# Antibody replacements against a Paenibacillus carrier domain-containing protein

Target sequence: MIERRDRRELEYKVVQIVQALLGTKEVSMETCLLGQHGILDSVTAVALVVQLEQAFEISFGDEDLTLDNLSSAGTIVAFLEKRMDDKDH

Starting antibody Fv, numbered sequentially along each chain: VH: QVQLVQSGAEVKKPGSSVKVSCKASGYTSTKYILHWVRQAPGQGLEWIGVIFSVFGEIAYNQKFKGRATITADKSTSTAYMELSSLRSEDTAVYYCARIDVGPDLEKLFKFVWGQGTLVTVSS VL: QIQLTQSPSSLSASVGDRVTITCSASSSVATMYWYQQKPGKAPKAWIYKTSNLASGVPSRFSGSGSGTDYTLTISSLQPEDFATYYCQQHNNPPFTFGGGTKVEIK

The two are predicted to dock like this:
Amino acid sequence: MIERRDRRELEYKVVQIVQALLGTKEVSMETCLLGQHGILDSVTAVALVVQLEQAFEISFGDEDLTLDNLSSAGTIVAFLEKRMDDKDH
Amino acid sequence: QVQLVQSGAEVKKPGSSVKVSCKASGYTSTKYILHWVRQAPGQGLEWIGVIFSVFGEIAYNQKFKGRATITADKSTSTAYMELSSLRSEDTAVYYCARIDVGPDLEKLFKFVWGQGTLVTVSS
Amino acid sequence: QIQLTQSPSSLSASVGDRVTITCSASSSVATMYWYQQKPGKAPKAWIYKTSNLASGVPSRFSGSGSGTDYTLTISSLQPEDFATYYCQQHNNPPFTFGGGTKVEIK
């Protein structure tokens, strides 16, 4: 279970990963990443998944991760929290 | 680097099915995007569908919904595209095209096309 | 679905000419991808993510654009550049291609 303080650290780490991938600091928790107004295309979204797997030492494999799960840093954090809770059990 | 080798040319009758294979060989990433694309004689490129290795998702062009089936066998690094209820207008070269996504931020993407598979549908 | 309209559908130009090919999307896309295809051959990746040249692509090629309007430019056309060029969007399925632009050398 991720506590409130741990969530803020997770949010910061996710935003930093996206910033490094895109080479810009103009990314926040609310930035649309994927979707109609997103700054990523599906190719870059796969690269983001690779970076997240390395950073959090997890594997997404063939799981139910969808393009919609990558719509913002907020949705990514929510997905990661759920995934880490399931892995701990 | 990755090479994509496709199965050989096929001659089919209307109403039958064809299954084209696409084998990745050499160095391969587990994180990739694989498209199936076709090109009718003298025509442009037409997108059929895609596998995303990381999303567990296969998406199809609506034009081919119900006739196209894309599958992958991870143990052999081979993808398949099957097209059923063939018609003469399905005569085309069928391509697989793959984007390998690496962990290195400066060399993220490698693009590879298969050599193509001619499928001829005639009576 | 996002439609891509390439202009022109074909062109003839002399060696040394500056050539510009456009790709217009029916709605905004984040980036554009370009492929070169010679007769009887599989397409080759040429430009990815709008402006990045694929490996082995000569520096006379460039890509630019944003939103709905994208271009591929050849600064000084060479005989080996005759080919058909296709754009593709990777924003939303179906990941559509443009209709192609055939470049012929006079």

All structures and binding effects here are computed predictions, not laboratory measurements.

## Heavy-chain Val101→Lys and Leu105→Met

Problem: Heavy-chain Val101 rests against target Val46 and Ala47, and heavy-chain Leu105 against target Gln51. How do lysine and methionine fare?

Solution: They are expected to hurt greatly, and no reliable pose emerges. Burying a charge against nonpolar residues is a plausible cause, though neither replacement is tested alone.

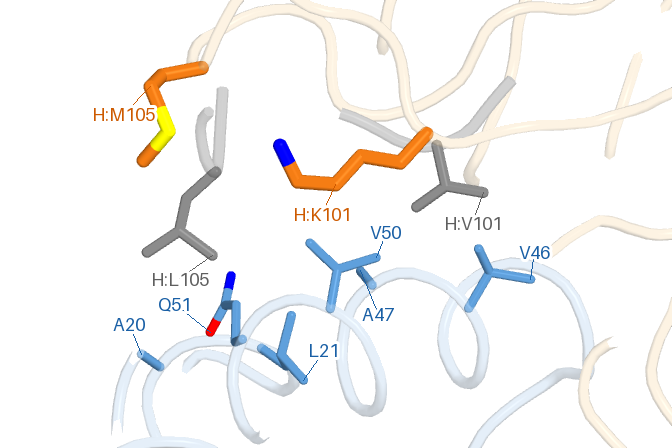
Heavy-chain Val101→Lys and Leu105→Met (old side chains gray, new orange) beside target Val46, Ala47 and Gln51 (blue). The close-ups each come from a single predicted structure, whose polar contacts are dashed; the text goes by what most predictions agree on, which may be fewer bonds.

## Heavy-chain Phe52→Leu, Leu105→Tyr and Phe109→Arg; light-chain Asn91→Asp

Problem: Heavy-chain Phe52 contacts target Ser42 and Val46, Leu105 meets target Gln51, and Phe109 covers target Val43 and Ala47. Light-chain Asn91 grazes target Asp41. What follows?

Solution: The mutant is predicted to destabilize the complex severely. Its placement is uncertain, but arginine may suit the nonpolar patch poorly, and aspartate may repel target Asp41.

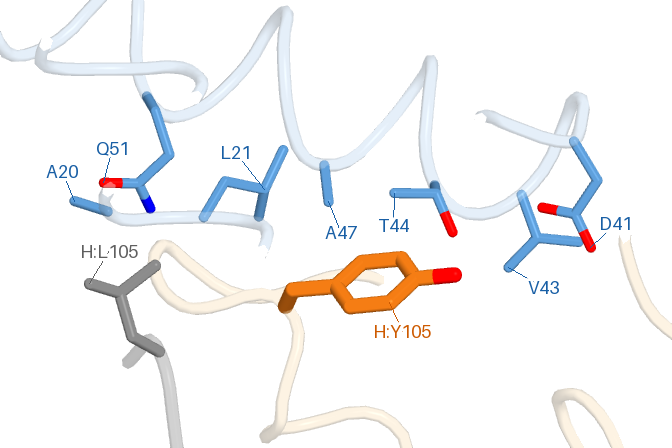
Overlay of heavy-chain Leu105→Tyr near target Ala47 and Gln51.

## Heavy-chain Val101→Leu, Pro103→Trp and Phe109→Val; light-chain Tyr33→Ile

Problem: Heavy-chain Val101 and Phe109 together cover target Val43, Val46 and Ala47, while Pro103's backbone hydrogen-bonds to target Gln51. Light-chain Tyr33 hydrogen-bonds to target Asp41 and touches Val43. Does reshaping them help?

Solution: It is expected to hurt badly. No dependable structure explains why, though staying hydrophobic appears insufficient.

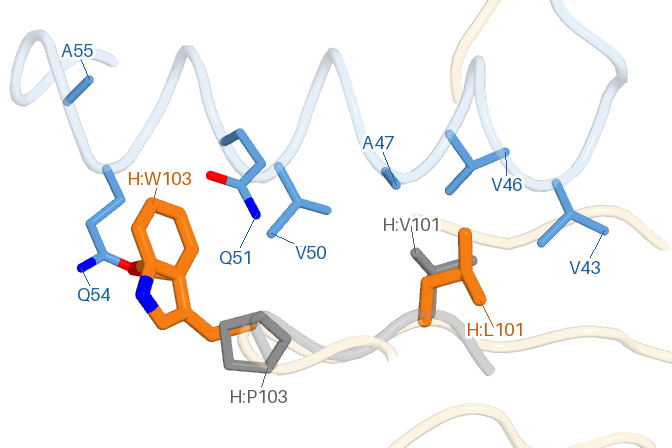
Heavy-chain Val101→Leu and Pro103→Trp beside target Val46, Val50 and Gln51.

## Heavy-chain Lys31→Leu; light-chain Ala30→Leu

Problem: Heavy-chain Lys31 touches target Val50 and forms a salt bridge with Glu53. Light-chain Ala30 skims target Ile39, Leu40 and Asp41. What do leucines do here?

Solution: They are predicted to destabilize the complex greatly, leaving its arrangement unresolved. Leucine cannot form the salt bridge, which may contribute.

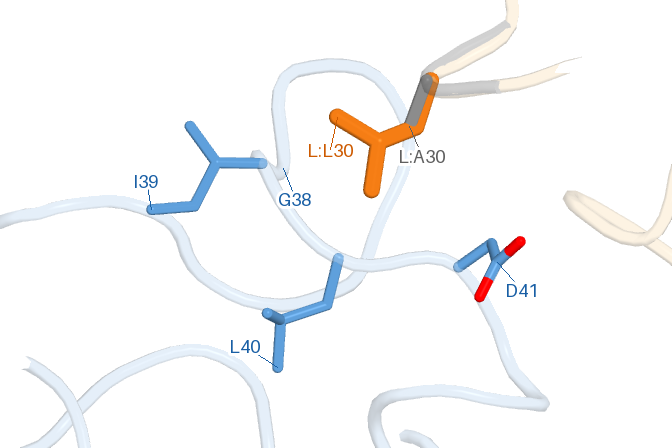
Overlay of light-chain Ala30→Leu near target Ile39, Leu40 and Asp41.

## Heavy-chain Phe109→Leu; light-chain Tyr33→Phe

Problem: Heavy-chain Phe109 covers target Val43 and Ala47, and light-chain Tyr33 hydrogen-bonds to target Asp41. What does trimming both do?

Solution: Predicted binding hardly changes, and the starting design stays. Heavy-chain Leu109 makes no lasting contact, while light-chain Phe33 loses the hydrogen bond but still lies against target Asp41 and Val43. The lost ring and hydroxyl both seem dispensable here.

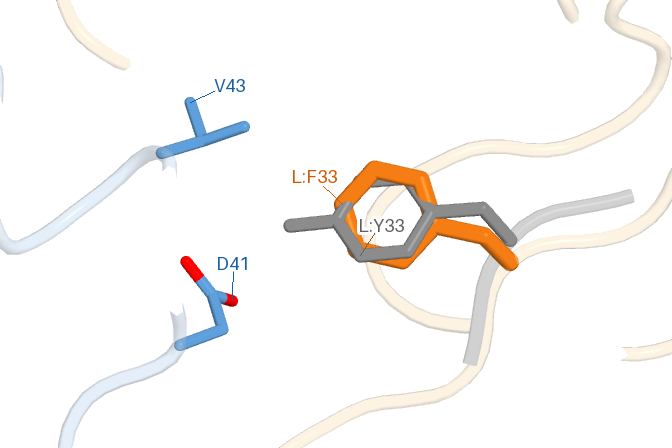
Light-chain Tyr33→Phe beside target Asp41 and Val43.

## Heavy-chain Phe55→Trp and Phe109→Trp

Problem: Heavy-chain Phe55, in CDR-H2, nestles among target Val49, Leu65, Leu67 and Leu70. Heavy-chain Phe109, in CDR-H3, covers target Val43 and Ala47. Are larger rings useful?

Solution: This pair is expected to hurt. Heavy-chain Trp109 keeps the same partners, while Trp55 shifts to target Ala45, Val46 and Leu65. Either ring may fit awkwardly in these surroundings.

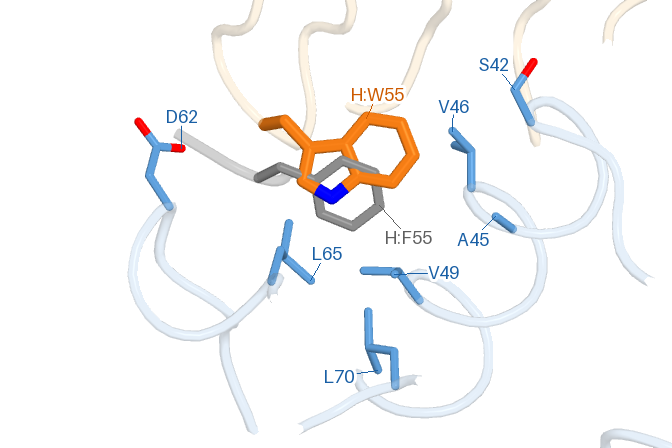
Heavy-chain Phe55→Trp beside target Ala45, Val46 and Leu65.

## Heavy-chain Ser53→Phe, Phe55→His and Leu105→Val; light-chain Tyr33→Phe

Problem: Heavy-chain Ser53 brushes target Gly61 and Asp62, Phe55 occupies the patch around target Leu65, and Leu105 meets target Gln51. Light-chain Tyr33 hydrogen-bonds to target Asp41. How does this mutant compare?

Solution: It is predicted to destabilize the complex sharply, with no trustworthy pose. Light-chain Phe33 is tolerated in an earlier mutant, so suspicion falls on the heavy chain, perhaps bulky Phe53 or polar His55.

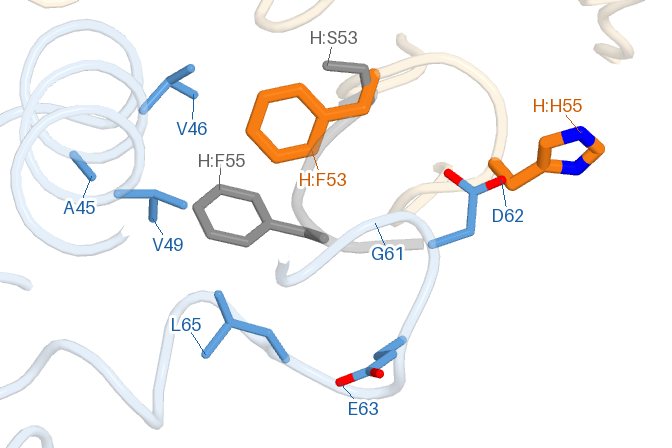
Overlay of heavy-chain Ser53→Phe and Phe55→His near target Val49, Asp62 and Leu65.

## Heavy-chain Gly56→Lys; light-chain Asn91→Ser

Problem: Heavy-chain Gly56 lies at the edge of target Asp62 and Glu63, and light-chain Asn91 grazes target Asp41. Do these peripheral replacements matter?

Solution: They are expected to help, and this becomes the best design so far. Heavy-chain Lys56 makes a backbone-to-backbone hydrogen bond with target Leu65, and heavy-chain Phe55 gains target Ala45. Light-chain Ser91 remains marginal. The new bond and a positive charge near acidic residues may explain the gain.

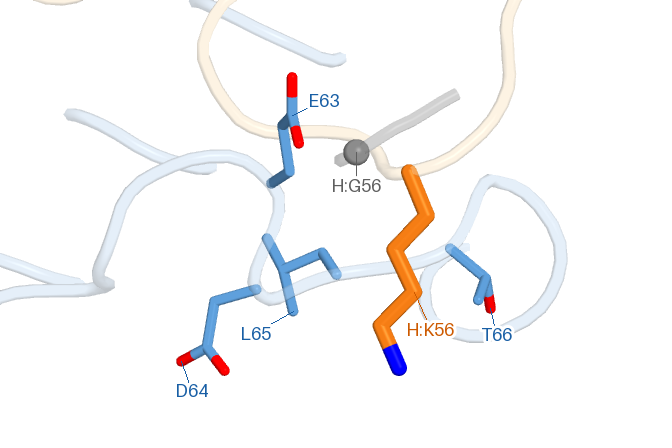
Overlay of heavy-chain Gly56→Lys near target Glu63, Asp64 and Leu65.

## Heavy-chain Ile33→His and Phe55→Asn

Problem: Heavy-chain Ile33 contacts target Val43 and Val46, while heavy-chain Phe55 fills the patch around target Leu65. Can polar side chains serve?

Solution: They are expected to hurt severely. The pose is unclear, but both probably replace hydrophobic packing with groups that are costly to bury.

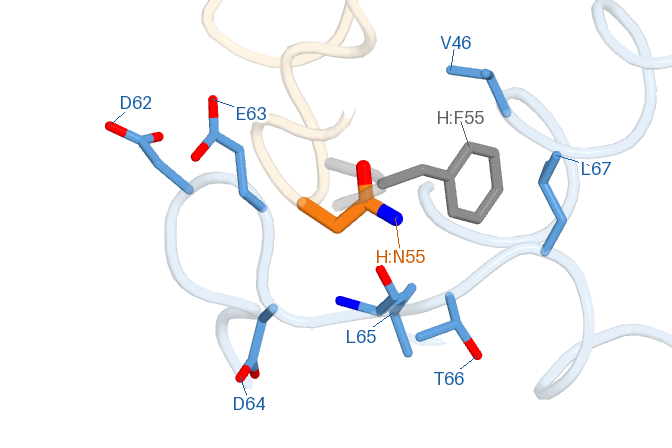
Overlay of heavy-chain Phe55→Asn near target Val46, Leu65 and Leu67.

## Heavy-chain Phe52→Val and Ile99→Pro

Problem: Heavy-chain Phe52 leans on target Ser42 and Val46, and heavy-chain Ile99 on target Val43. What do smaller residues bring?

Solution: The pair is predicted to destabilize the complex. Both scarcely reach the target, and heavy-chain Pro103 loses its hydrogen bond to target Gln51. New contacts between heavy-chain Lys31 and target Phe60 apparently cannot offset looser central packing.

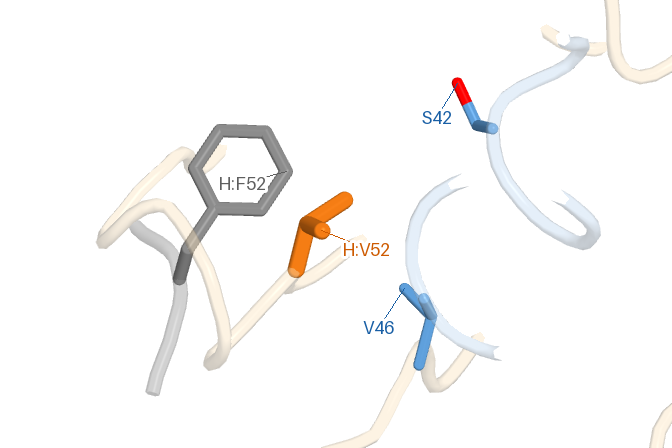
Heavy-chain Phe52→Val beside target Ser42 and Val46.

## Heavy-chain Lys56→Gly and Glu57→Leu

Problem: Heavy-chain Lys56 hydrogen-bonds to target Leu65. Heavy-chain Glu57 touches target Thr66 and Leu67, hydrogen-bonding to the latter's backbone. What happens when both change?

Solution: The mutant is expected to hurt greatly. Heavy-chain Gly56 only brushes target Asp62, and heavy-chain Leu57 finds no stable partner. Losing both holds on this target loop is the likely reason.

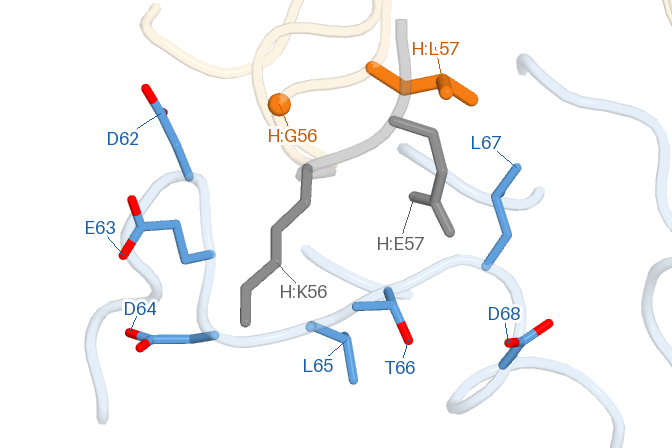
Heavy-chain Lys56→Gly and Glu57→Leu beside target Asp62, Leu65 and Leu67.

## Heavy-chain Phe55→Ala and Glu57→Thr

Problem: Heavy-chain Phe55 reaches target residues including Ala45, Val49 and Leu65, while heavy-chain Glu57 holds target Thr66 and Leu67. How does shortening them work out?

Solution: It is predicted to destabilize the complex greatly. Little contact survives at either position. Heavy-chain Val54 picks up target Leu65, but presumably cannot substitute for the missing ring.

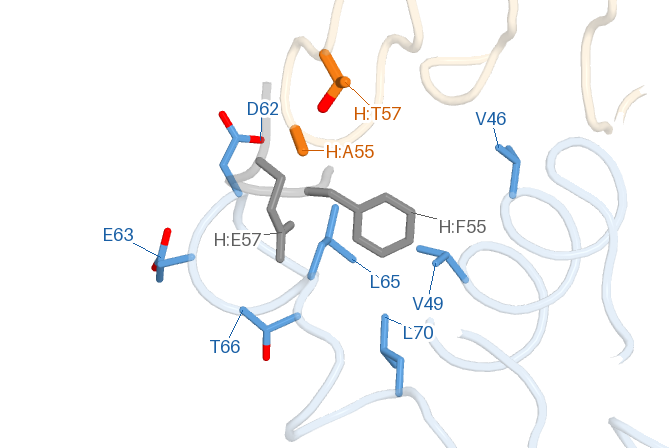
Heavy-chain Phe55→Ala and Glu57→Thr beside target Val49, Leu65 and Thr66.

## Heavy-chain Phe109→Tyr; light-chain Ala30→Arg, Thr31→Ser and His90→Tyr

Problem: Heavy-chain Phe109 covers target Val43 and Ala47. Light-chain Ala30 touches target Ile39, while light-chain Thr31 and His90 hydrogen-bond to target Asp41 and Ser42, respectively. What is the combined effect?

Solution: The replacements are predicted to stabilize the complex, and all carry forward. Light-chain Arg30 hydrogen-bonds to the backbone of target Gly35, Gln36, Gly38 and Leu40, and lies along Gly38 through Asp41. The others preserve their contacts. Arginine's reach and hydrogen-bond donors suit exposed backbone carbonyls, making it the likeliest contributor, although it is not tested alone.

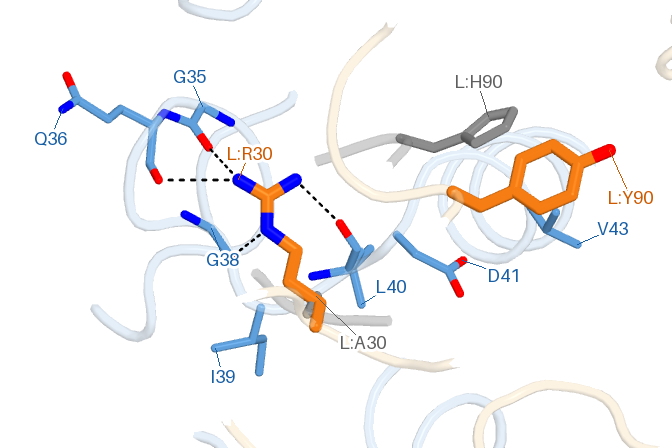
Light-chain Ala30→Arg and His90→Tyr beside target Gln36, Gly38, Asp41 and Val43.

## Heavy-chain Phe52→Asn, Val101→Ile and Leu108→Tyr; light-chain Tyr33→Phe

Problem: Heavy-chain Phe52 contacts target Ser42 and Val46; Val101 covers target Val46, Ala47 and Val50; and Leu108 meets target Ala47. Light-chain Tyr33 hydrogen-bonds to target Asp41. Which way does this mutant go?

Solution: It is expected to hurt. Heavy-chain Asn52 and Tyr108 make only glancing contact, Ile101 misses target Val50, and Lys56 loses a salt bridge to target Asp62. Light-chain Phe33 lacks the hydrogen bond. Thinner packing on the target helix probably contributes.

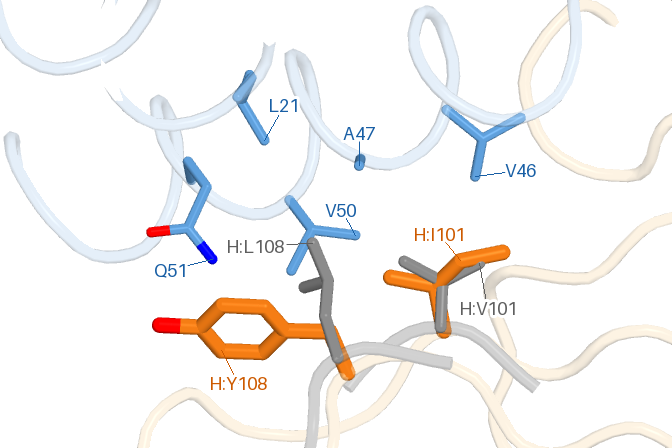
Heavy-chain Val101→Ile and Leu108→Tyr beside target Ala47, Val50 and Gln51.

## Heavy-chain Val54→Leu and Phe55→Trp

Problem: Heavy-chain Val54 touches target Val46 and Val49. Heavy-chain Phe55 shares those partners, plus target Ala45 and Leu65. What does enlarging both do?

Solution: The pair is expected to help and is kept. Heavy-chain Leu54 adds target Leu65, while heavy-chain Trp55 contacts target Ala45, Leu65 and Leu70. Tryptophan also appears here in an earlier, unfavorable mutant, so context probably matters: leucine may complete the packing, or heavy-chain Trp109 may explain that earlier loss.

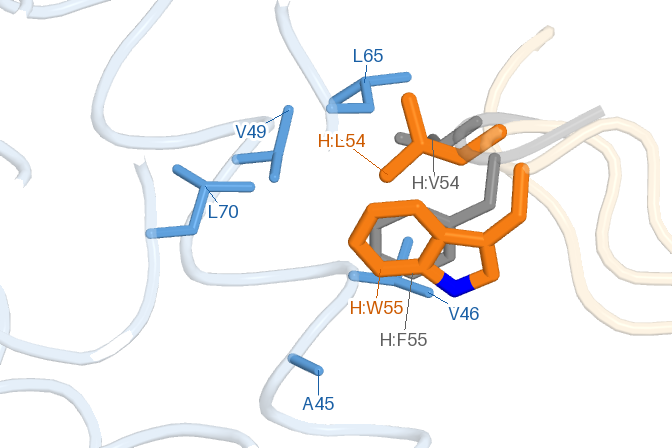
Heavy-chain Val54→Leu and Phe55→Trp beside target Val49, Leu65 and Leu70.

## What this target wants

The best design overall combines heavy-chain Val54→Leu, Phe55→Trp, Gly56→Lys and Phe109→Tyr with light-chain Ala30→Arg, Thr31→Ser, His90→Tyr and Asn91→Ser. Together they are predicted to stabilize the complex greatly relative to the start.

Final sequence: VH: QVQLVQSGAEVKKPGSSVKVSCKASGYTSTKYILHWVRQAPGQGLEWIGVIFSLWKEIAYNQKFKGRATITADKSTSTAYMELSSLRSEDTAVYYCARIDVGPDLEKLYKFVWGQGTLVTVSS VL: QIQLTQSPSSLSASVGDRVTITCSASSSVRSMYWYQQKPGKAPKAWIYKTSNLASGVPSRFSGSGSGTDYTLTISSLQPEDFATYYCQQYSNPPFTFGGGTKVEIK

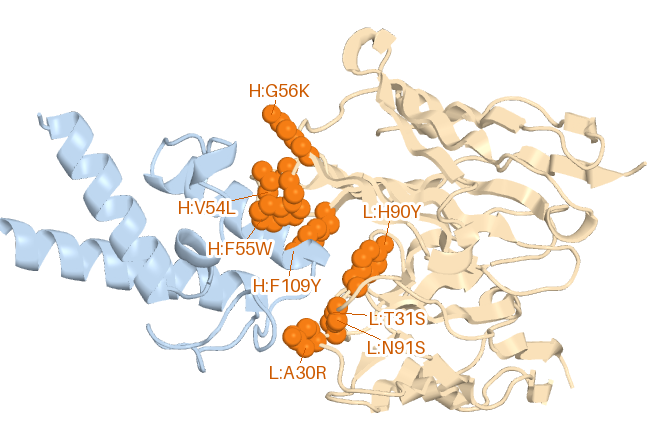
The final complex, with the target pale blue, the binder pale orange and changed side chains as orange spheres.

The predictions favor close hydrophobic cover for the target helix bearing Val43, Val46 and Ala47, supplied by aliphatic heavy-chain Ile33, Ile99, Val101 and Leu108 and aromatic Phe52 and Tyr109. The patch around target Leu65 favors a large aromatic at heavy-chain position 55, with leucine beside it at 54.

Around this core, the predictions favor polar partners: heavy-chain Lys31 and Lys56 for target Glu53 and Asp62, light-chain Arg30 for the target loop backbone, and light-chain Ser31 and Tyr33 for target Asp41, though the tyrosine hydroxyl seems optional. Light-chain Tyr90 holds target Ser42 through its backbone.

Because replacements come in groups, individual warnings remain inferences. The predictions disfavor mutants that shrink heavy-chain Phe52 or Phe55, put charged or small polar side chains against the hydrophobic core, or remove the salt bridges and backbone hydrogen bonds around it.